Redesigning a Minibinder for an Alpha/Beta Hydrolase Fold Protein

The surface covered here is a mostly greasy groove on an alpha/beta hydrolase fold family protein, with acidic residues along one edge. The binder is a 65-residue minibinder. None of the binders below has been made or tested: the structures are computed, and so are the effects on binding.

Target sequence: MKYTEKNFDFIEIENEGFAGDYIKMPAFVGKLWMKSNVKKLRSMMGGVSKDISTRPIIVEDKNIKGYKNDIRIRIYKPEEDKKRPVMIFIHGGGWFAGSIDAVHDYCKAISDKADTLVISVDYGLAPENPYPTGVEDCYAAVKWAIENKDELNIDTDNVIVSGDSAGGNYSAVISIMARDRKEFNIAKQILLYPATDLQSMEADNSDKMAKIFSEIILEWYLKRKAKATDKYVSPMHCDDLSNLASAFIVVGDLDFLHESSLKYAEKLEKAGNEVKFSLYKNTRHAFIDNTGNCPQADALIEEVVEFIKG
Starting binder sequence: MSSKERLRRVLEEYLRAAEENGGRVRFSDIDTSGLDPDEYFIFYFFLFFRSLGYRPPVDDVVDLL

On the target, W33, M34, L41, M44, M209 and F213 form the greasy center. E12, E14 and E16 supply negative charge nearby, and the M45 to V48 loop borders the site. The binder lays its second helix over the center, with F41, F45, F48 and F49 facing the target. Its loop residues Y54 to P57 follow the target's M44 to V48 stretch, and L64 on helix 3 reaches K40, S43 and M44. This starting design is the first reference. Each design below is compared with the reference of the moment, which changes only when a design is predicted to bind better.

1. Problem: Can I order R24Y, F45H and L64F together without worrying about losing binding? Solution: No, binding is predicted to drop sharply, so the reference stays. In the loop before helix 2, R24 forms a salt bridge with target E16; Y24 only grazes E16 and I13. Mid-helix, H45 still packs on W33, M34, L41 and M44 but loses M209. On helix 3, F64 keeps S43 and gives up K40 and M44. Losing the arginine's positive charge beside an acid probably contributes, though the three substitutions can't be separated.

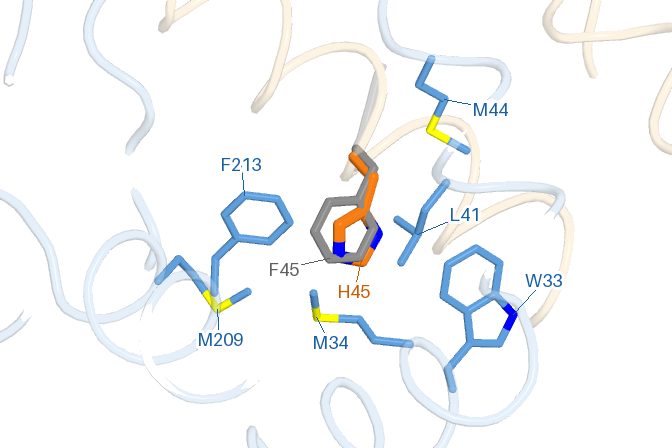
F45H in close-up, with the old side chain in gray, the new one in orange and target residues W33, M34, L41, M44, M209 and F213 in blue. These views use one predicted model apiece and draw its polar contacts as dashes; the text follows the consensus of the predictions, so the two can differ.

2. Problem: Is it true, as my colleague thinks, that the Y40K, Y54V, R55S variant binds the target more poorly than the reference? Solution: Yes, your colleague is right; a large loss is predicted, and the reference is kept. In the reference, Y40 lightly touches target Y22 and I23 from helix 2, Y54 packs on M45, H285 and A286 from the following loop, and R55 pairs backbone to backbone with G46. The model doesn't place the new side chains reliably, so there are no replacement contacts to read. Valine is much smaller than tyrosine and may fill the space at 54 poorly, but the blame could lie with any of the three.

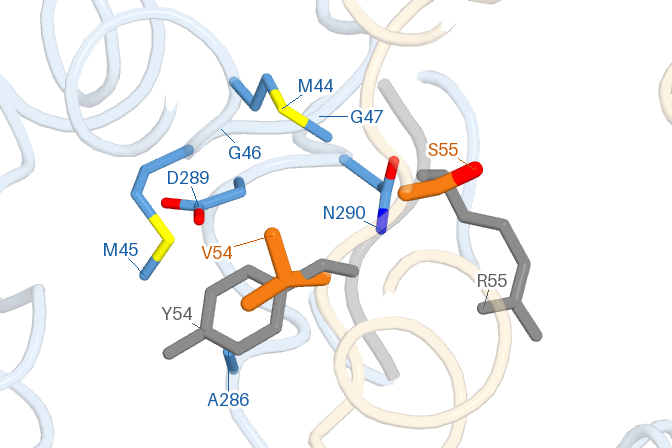
Y54V and R55S near target residues M44, M45, G46, G47, A286, D289 and N290.

3. Problem: Does combining F27W, F41I and F49L weaken the interaction between the binder and the target? Solution: Yes, the model predicts a much weaker interaction, and the reference carries on unchanged. F27, in the loop before helix 2, packs on target F18 and Y22. On the helix, F41 covers M25, V29, G30 and W33, while F49 covers L41, M44, M45 and F213. Again the new side chains have no dependable placement. Two substitutions replace a flat aromatic ring with a smaller aliphatic group, which may leave the groove less well filled; the share owed to F27W is unknown.

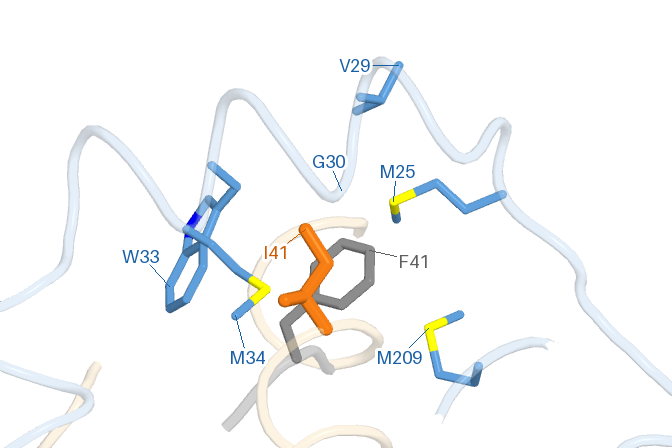
F41I near target residues M25, V29, G30, W33, M34 and M209.

4. Problem: How's binding affected by S28A, P37L and R55Y? Solution: It isn't, really: predicted binding is about the same, and the reference stays. A28, in the loop before helix 2, now packs on target Y22, which S28 only brushed. At the start of the helix, L37 packs on M25, V29 and W33, where P37 merely touched W33. Y55 packs on E12 and keeps the backbone pairing with G46. The added contacts bring no predicted gain, and the contacts alone don't explain why.

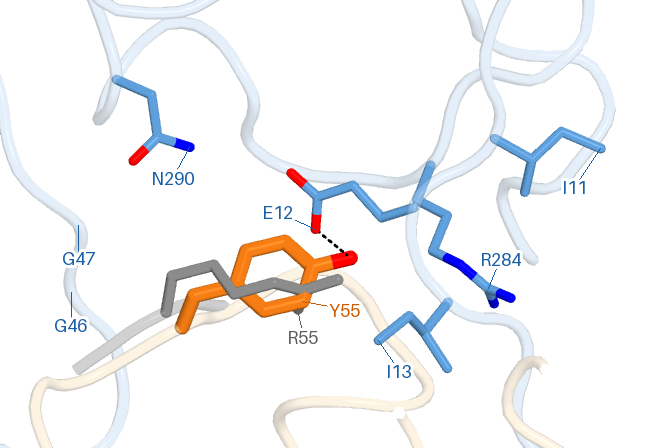
R55Y near target residues I11, E12, I13, G46, G47, R284 and N290.

5. Problem: How does the pair P56T and D60T look for binding? Solution: Promising: binding is predicted to improve, and both substitutions are carried forward in a new reference. In the loop after helix 2, P56 only packs on target M44. T56 keeps that packing, its side chain hydrogen-bonds to the backbone of M44 and G46, and its own backbone pairs with G46. On helix 3, T60 lightly touches S43, where D60 had no steady contact. Elsewhere, R55 gains a salt bridge with E14 and V61 packs on M44. Threonine's hydroxyl, which proline lacks, is a likely contributor, but the pair was not split.

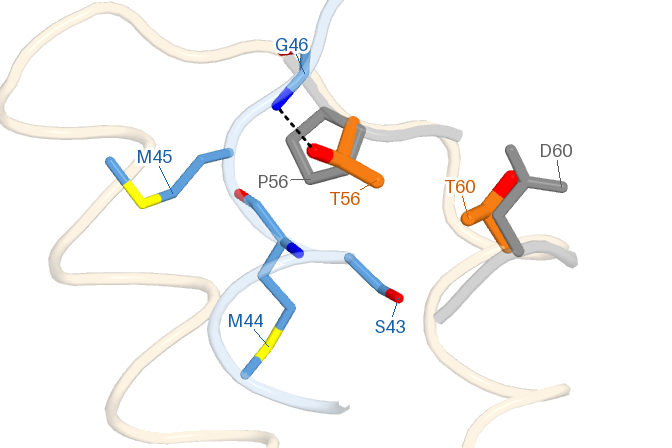
P56T and D60T near target residues S43, M44, M45 and G46.

6. Problem: Can I order Y54F with V61A without worrying about losing binding? Solution: Yes, predicted binding should hold steady, though with no gain the reference remains. F54 packs on the same target residues as Y54: M45, G46, H285 and A286. On helix 3, A61 loses V61's packing on M44, and I42 no longer packs on K40. Since the tyrosine hydroxyl has no listed partner on the target, its removal plausibly costs little.

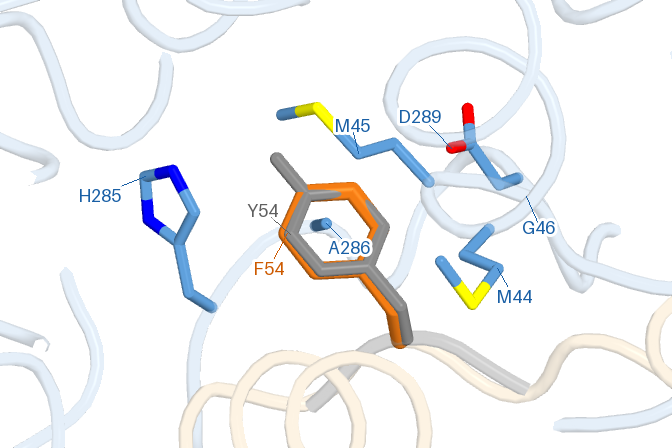
Y54F near target residues M44, M45, G46, H285, A286 and D289.

7. Problem: Is it true, as my colleague suspects, that the variant with I42Y and L64D binds more poorly than the reference? Solution: Yes, your colleague is right; weaker binding is predicted, and the reference is kept. On helix 2, Y42 holds I42's packing on target W33 and K40 and adds M44. On helix 3, D64 keeps S43 but loses L64's contacts with K40 and M44. V61 also leaves M44, and R50 loses its salt bridge with E14. A charged aspartate is a poor substitute for leucine against a greasy methionine, which may explain part of the loss.

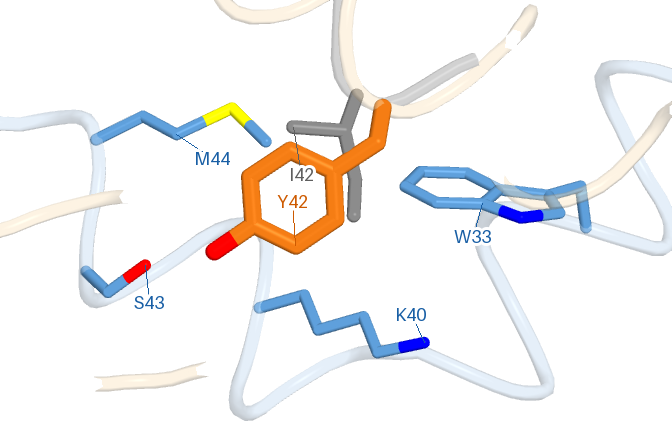
I42Y near target residues W33, K40, S43 and M44.

8. Problem: Do Y40F and Y54W together weaken the interaction between the binder and the target? Solution: No, the predicted interaction is essentially unaffected, and the reference stands. On helix 2, F40 keeps Y40's packing on target M25 and adds I23. In the loop, W54 covers the same M45, G46, H285 and A286 as Y54. R24 stops packing on E16. Both substitutions exchange one aromatic side chain for another, which probably preserves the character of the contact.

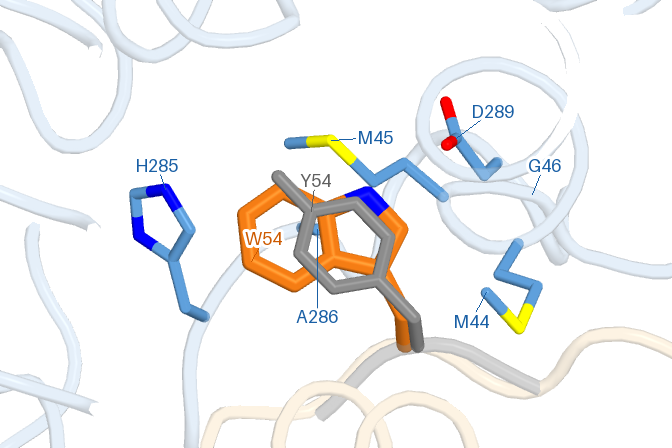
Y54W near target residues M44, M45, G46, H285, A286 and D289.

9. Problem: How's binding affected by F45E, T56D and T60V? Solution: Negatively, and by a wide margin in the prediction; the reference is unchanged. In mid-helix 2, E45 still packs on target M34, L41 and M44 but loses W33, M209 and F213. In the loop, D56 keeps a side-chain hydrogen bond to the backbone of G46, but loses the one to M44 and the backbone pairing with G46. V60 touches S43 as lightly as T60 did. Putting a negative charge in a greasy pocket is the likeliest problem, although T56D may add to it.

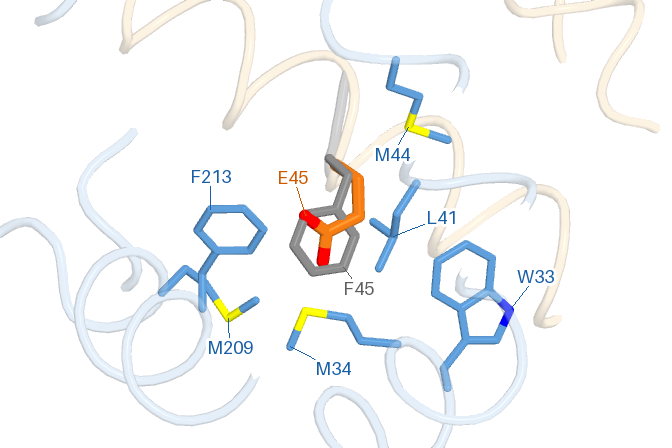
F45E near target residues W33, M34, L41, M44, M209 and F213.

10. Problem: How does the set F45W, L52E and R55E look for binding? Solution: Poor; predicted binding deteriorates, and the reference stays in place. W45 retains every packing partner of F45. At the end of helix 2, E52 keeps the backbone pairing with target H285 but loses L52's packing on F256. E55 keeps its backbone pairing with G46 but not R55's salt bridge with E14. The salt bridges from R24 to E16 and R50 to E14 vanish too. Adding acids close to an acidic stretch of the target probably hurts, though no single substitution can be blamed.

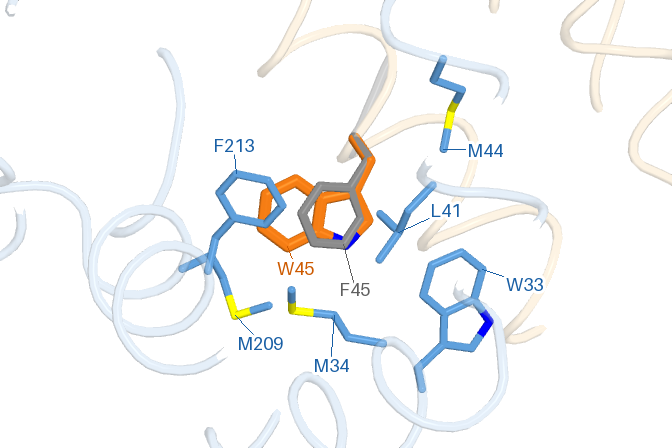
F45W near target residues W33, M34, L41, M44, M209 and F213.

11. Problem: Can I order E19N plus R26K without worrying about losing binding? Solution: Yes, binding is expected to hold steady, and the reference is retained. Position 19, on helix 1, has no steady target contact before or after. In the loop, K26 grazes target G17 just as R26 did, and it keeps the positive charge. R24 does lose its packing on E16. Changes at such lightly engaged positions plausibly matter little.

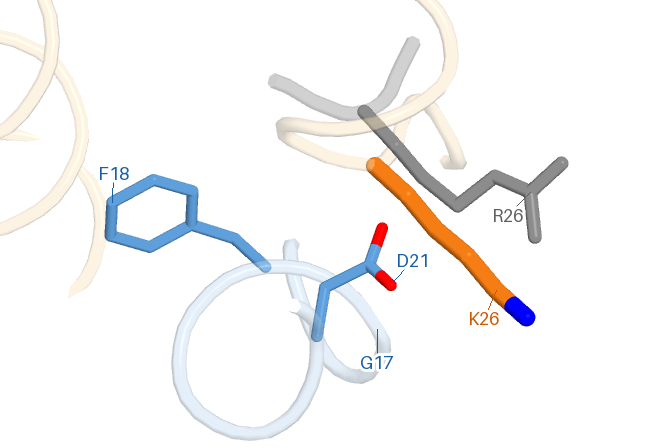
R26K near target residues G17, F18 and D21.

12. Problem: Is my colleague right that F49Y with L64M makes a poorer binder than the reference? Solution: No, predicted binding is comparable, and the reference remains. On helix 2, Y49 still packs on target M44, M45 and F213; it trades packing on L41 for a side-chain hydrogen bond to that residue's backbone. On helix 3, M64 packs on K40, S43 and M44, exactly as L64 did. Both new side chains keep roughly the size and greasy character of the old, which likely explains the tolerance.

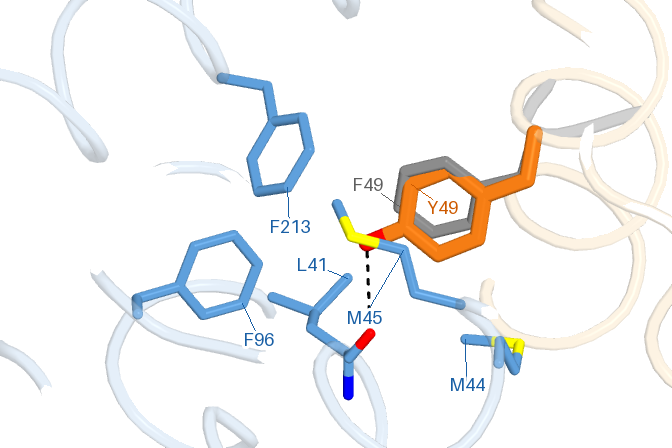
F49Y near target residues L41, M44, M45, F96 and F213.

13. Problem: Does the trio P37L, F48Y and L52I weaken the interaction between the binder and the target? Solution: No, the interaction is predicted to tighten, and all three substitutions join P56T and D60T in a new reference. At the start of helix 2, L37 packs on target M25, V29 and W33, where P37 barely reached W33. Y48 keeps F48's packing on F18, A210 and F213. I52 swaps F256 for H285 and keeps its backbone pairing there. Y44 gains a side-chain hydrogen bond to the backbone of A210, while R55 loses its salt bridge with E14. Extra greasy contact from L37 may help, but the trio was never separated.

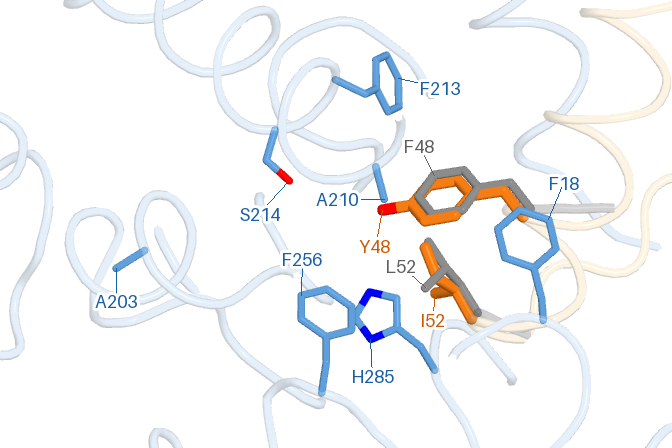
F48Y and L52I near target residues F18, A203, A210, F213, S214, F256 and H285.

14. Problem: How's binding affected by Y14D, L15F and Y48M? Solution: Negatively; the model predicts weaker binding, and the reference holds. On helix 1, D14 hydrogen-bonds to target N15 but gives up Y14's packing on I13, and F15 makes only a light touch on N15. On helix 2, M48 packs on the same F18, A210 and F213 as Y48. Nearby, Y44 loses its hydrogen bond to the A210 backbone and F41 loses M209. Aspartate can't replace tyrosine's greasy contact with I13, a possible factor among three.

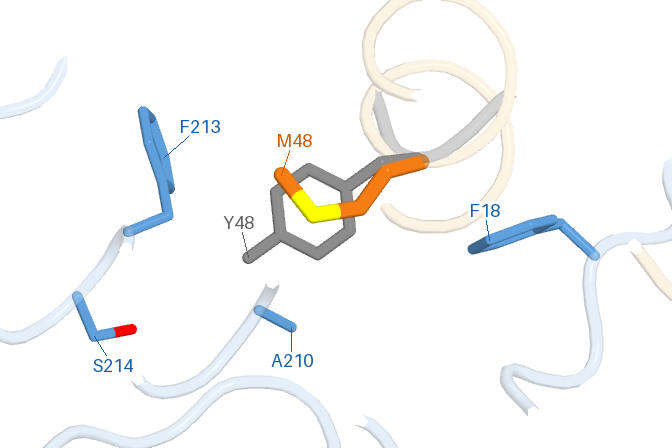
Y48M near target residues F18, A210, F213 and S214.

15. Problem: How does F46L with R55N look for binding? Solution: Poor; binding is predicted to weaken, and the reference is not replaced. On helix 2, L46 touches target M44 as lightly as F46 did. In the loop, N55 keeps the backbone pairing with G46 but loses R55's salt bridge with E12. Asparagine carries no charge to offer that acid, which is the likelier cause, though F46L can't be ruled out.

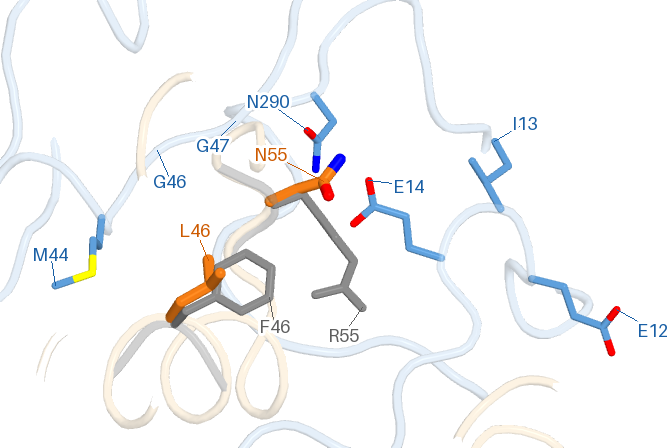
R55N and F46L near target residues E12, I13, E14, M44, G46, G47 and N290.

The overall best is therefore the reference from design 13: the starting binder plus P37L, F48Y, L52I, P56T and D60T.

Final binder sequence: MSSKERLRRVLEEYLRAAEENGGRVRFSDIDTSGLDLDEYFIFYFFLYFRSIGYRTPVDTVVDLL

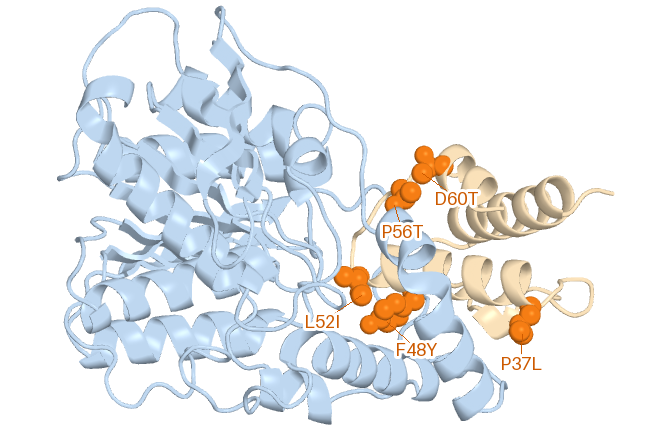
The whole final complex, with the target in pale blue, the binder in pale orange and the side chains that differ from the start as orange spheres.

What does this target want from a binder? The predictions favor a greasy, largely aromatic helix over W33, M34, L41, M44, M209 and F213. Position 45 looks the most demanding: histidine and glutamate each appear in sharply worse designs, and even tryptophan, which keeps the contacts, sits in a weaker one, so phenylalanine is the safe choice. Position 49 accepts phenylalanine or tyrosine, and 54 accepts any of the three large aromatics; leucine at 49 and valine at 54 appear only in designs with large predicted losses. Position 64 suits leucine or methionine, while aspartate and phenylalanine there both came with losses.

Around that core, the predictions favor threonine at 56, beside the backbone of M44 and G46, and arginine at 24 and 55, facing the target's acids. Tyrosine at 55 was tolerated in one combination, but serine, asparagine and glutamate all came in weaker designs. Leucine at 37, tyrosine at 48 and isoleucine at 52 are favored as a set, their separate worth unknown. Above all, avoid placing acids against the greasy center or near E12, E14 and E16. Most of these designs changed several residues at once, so single substitutions would be the natural next check.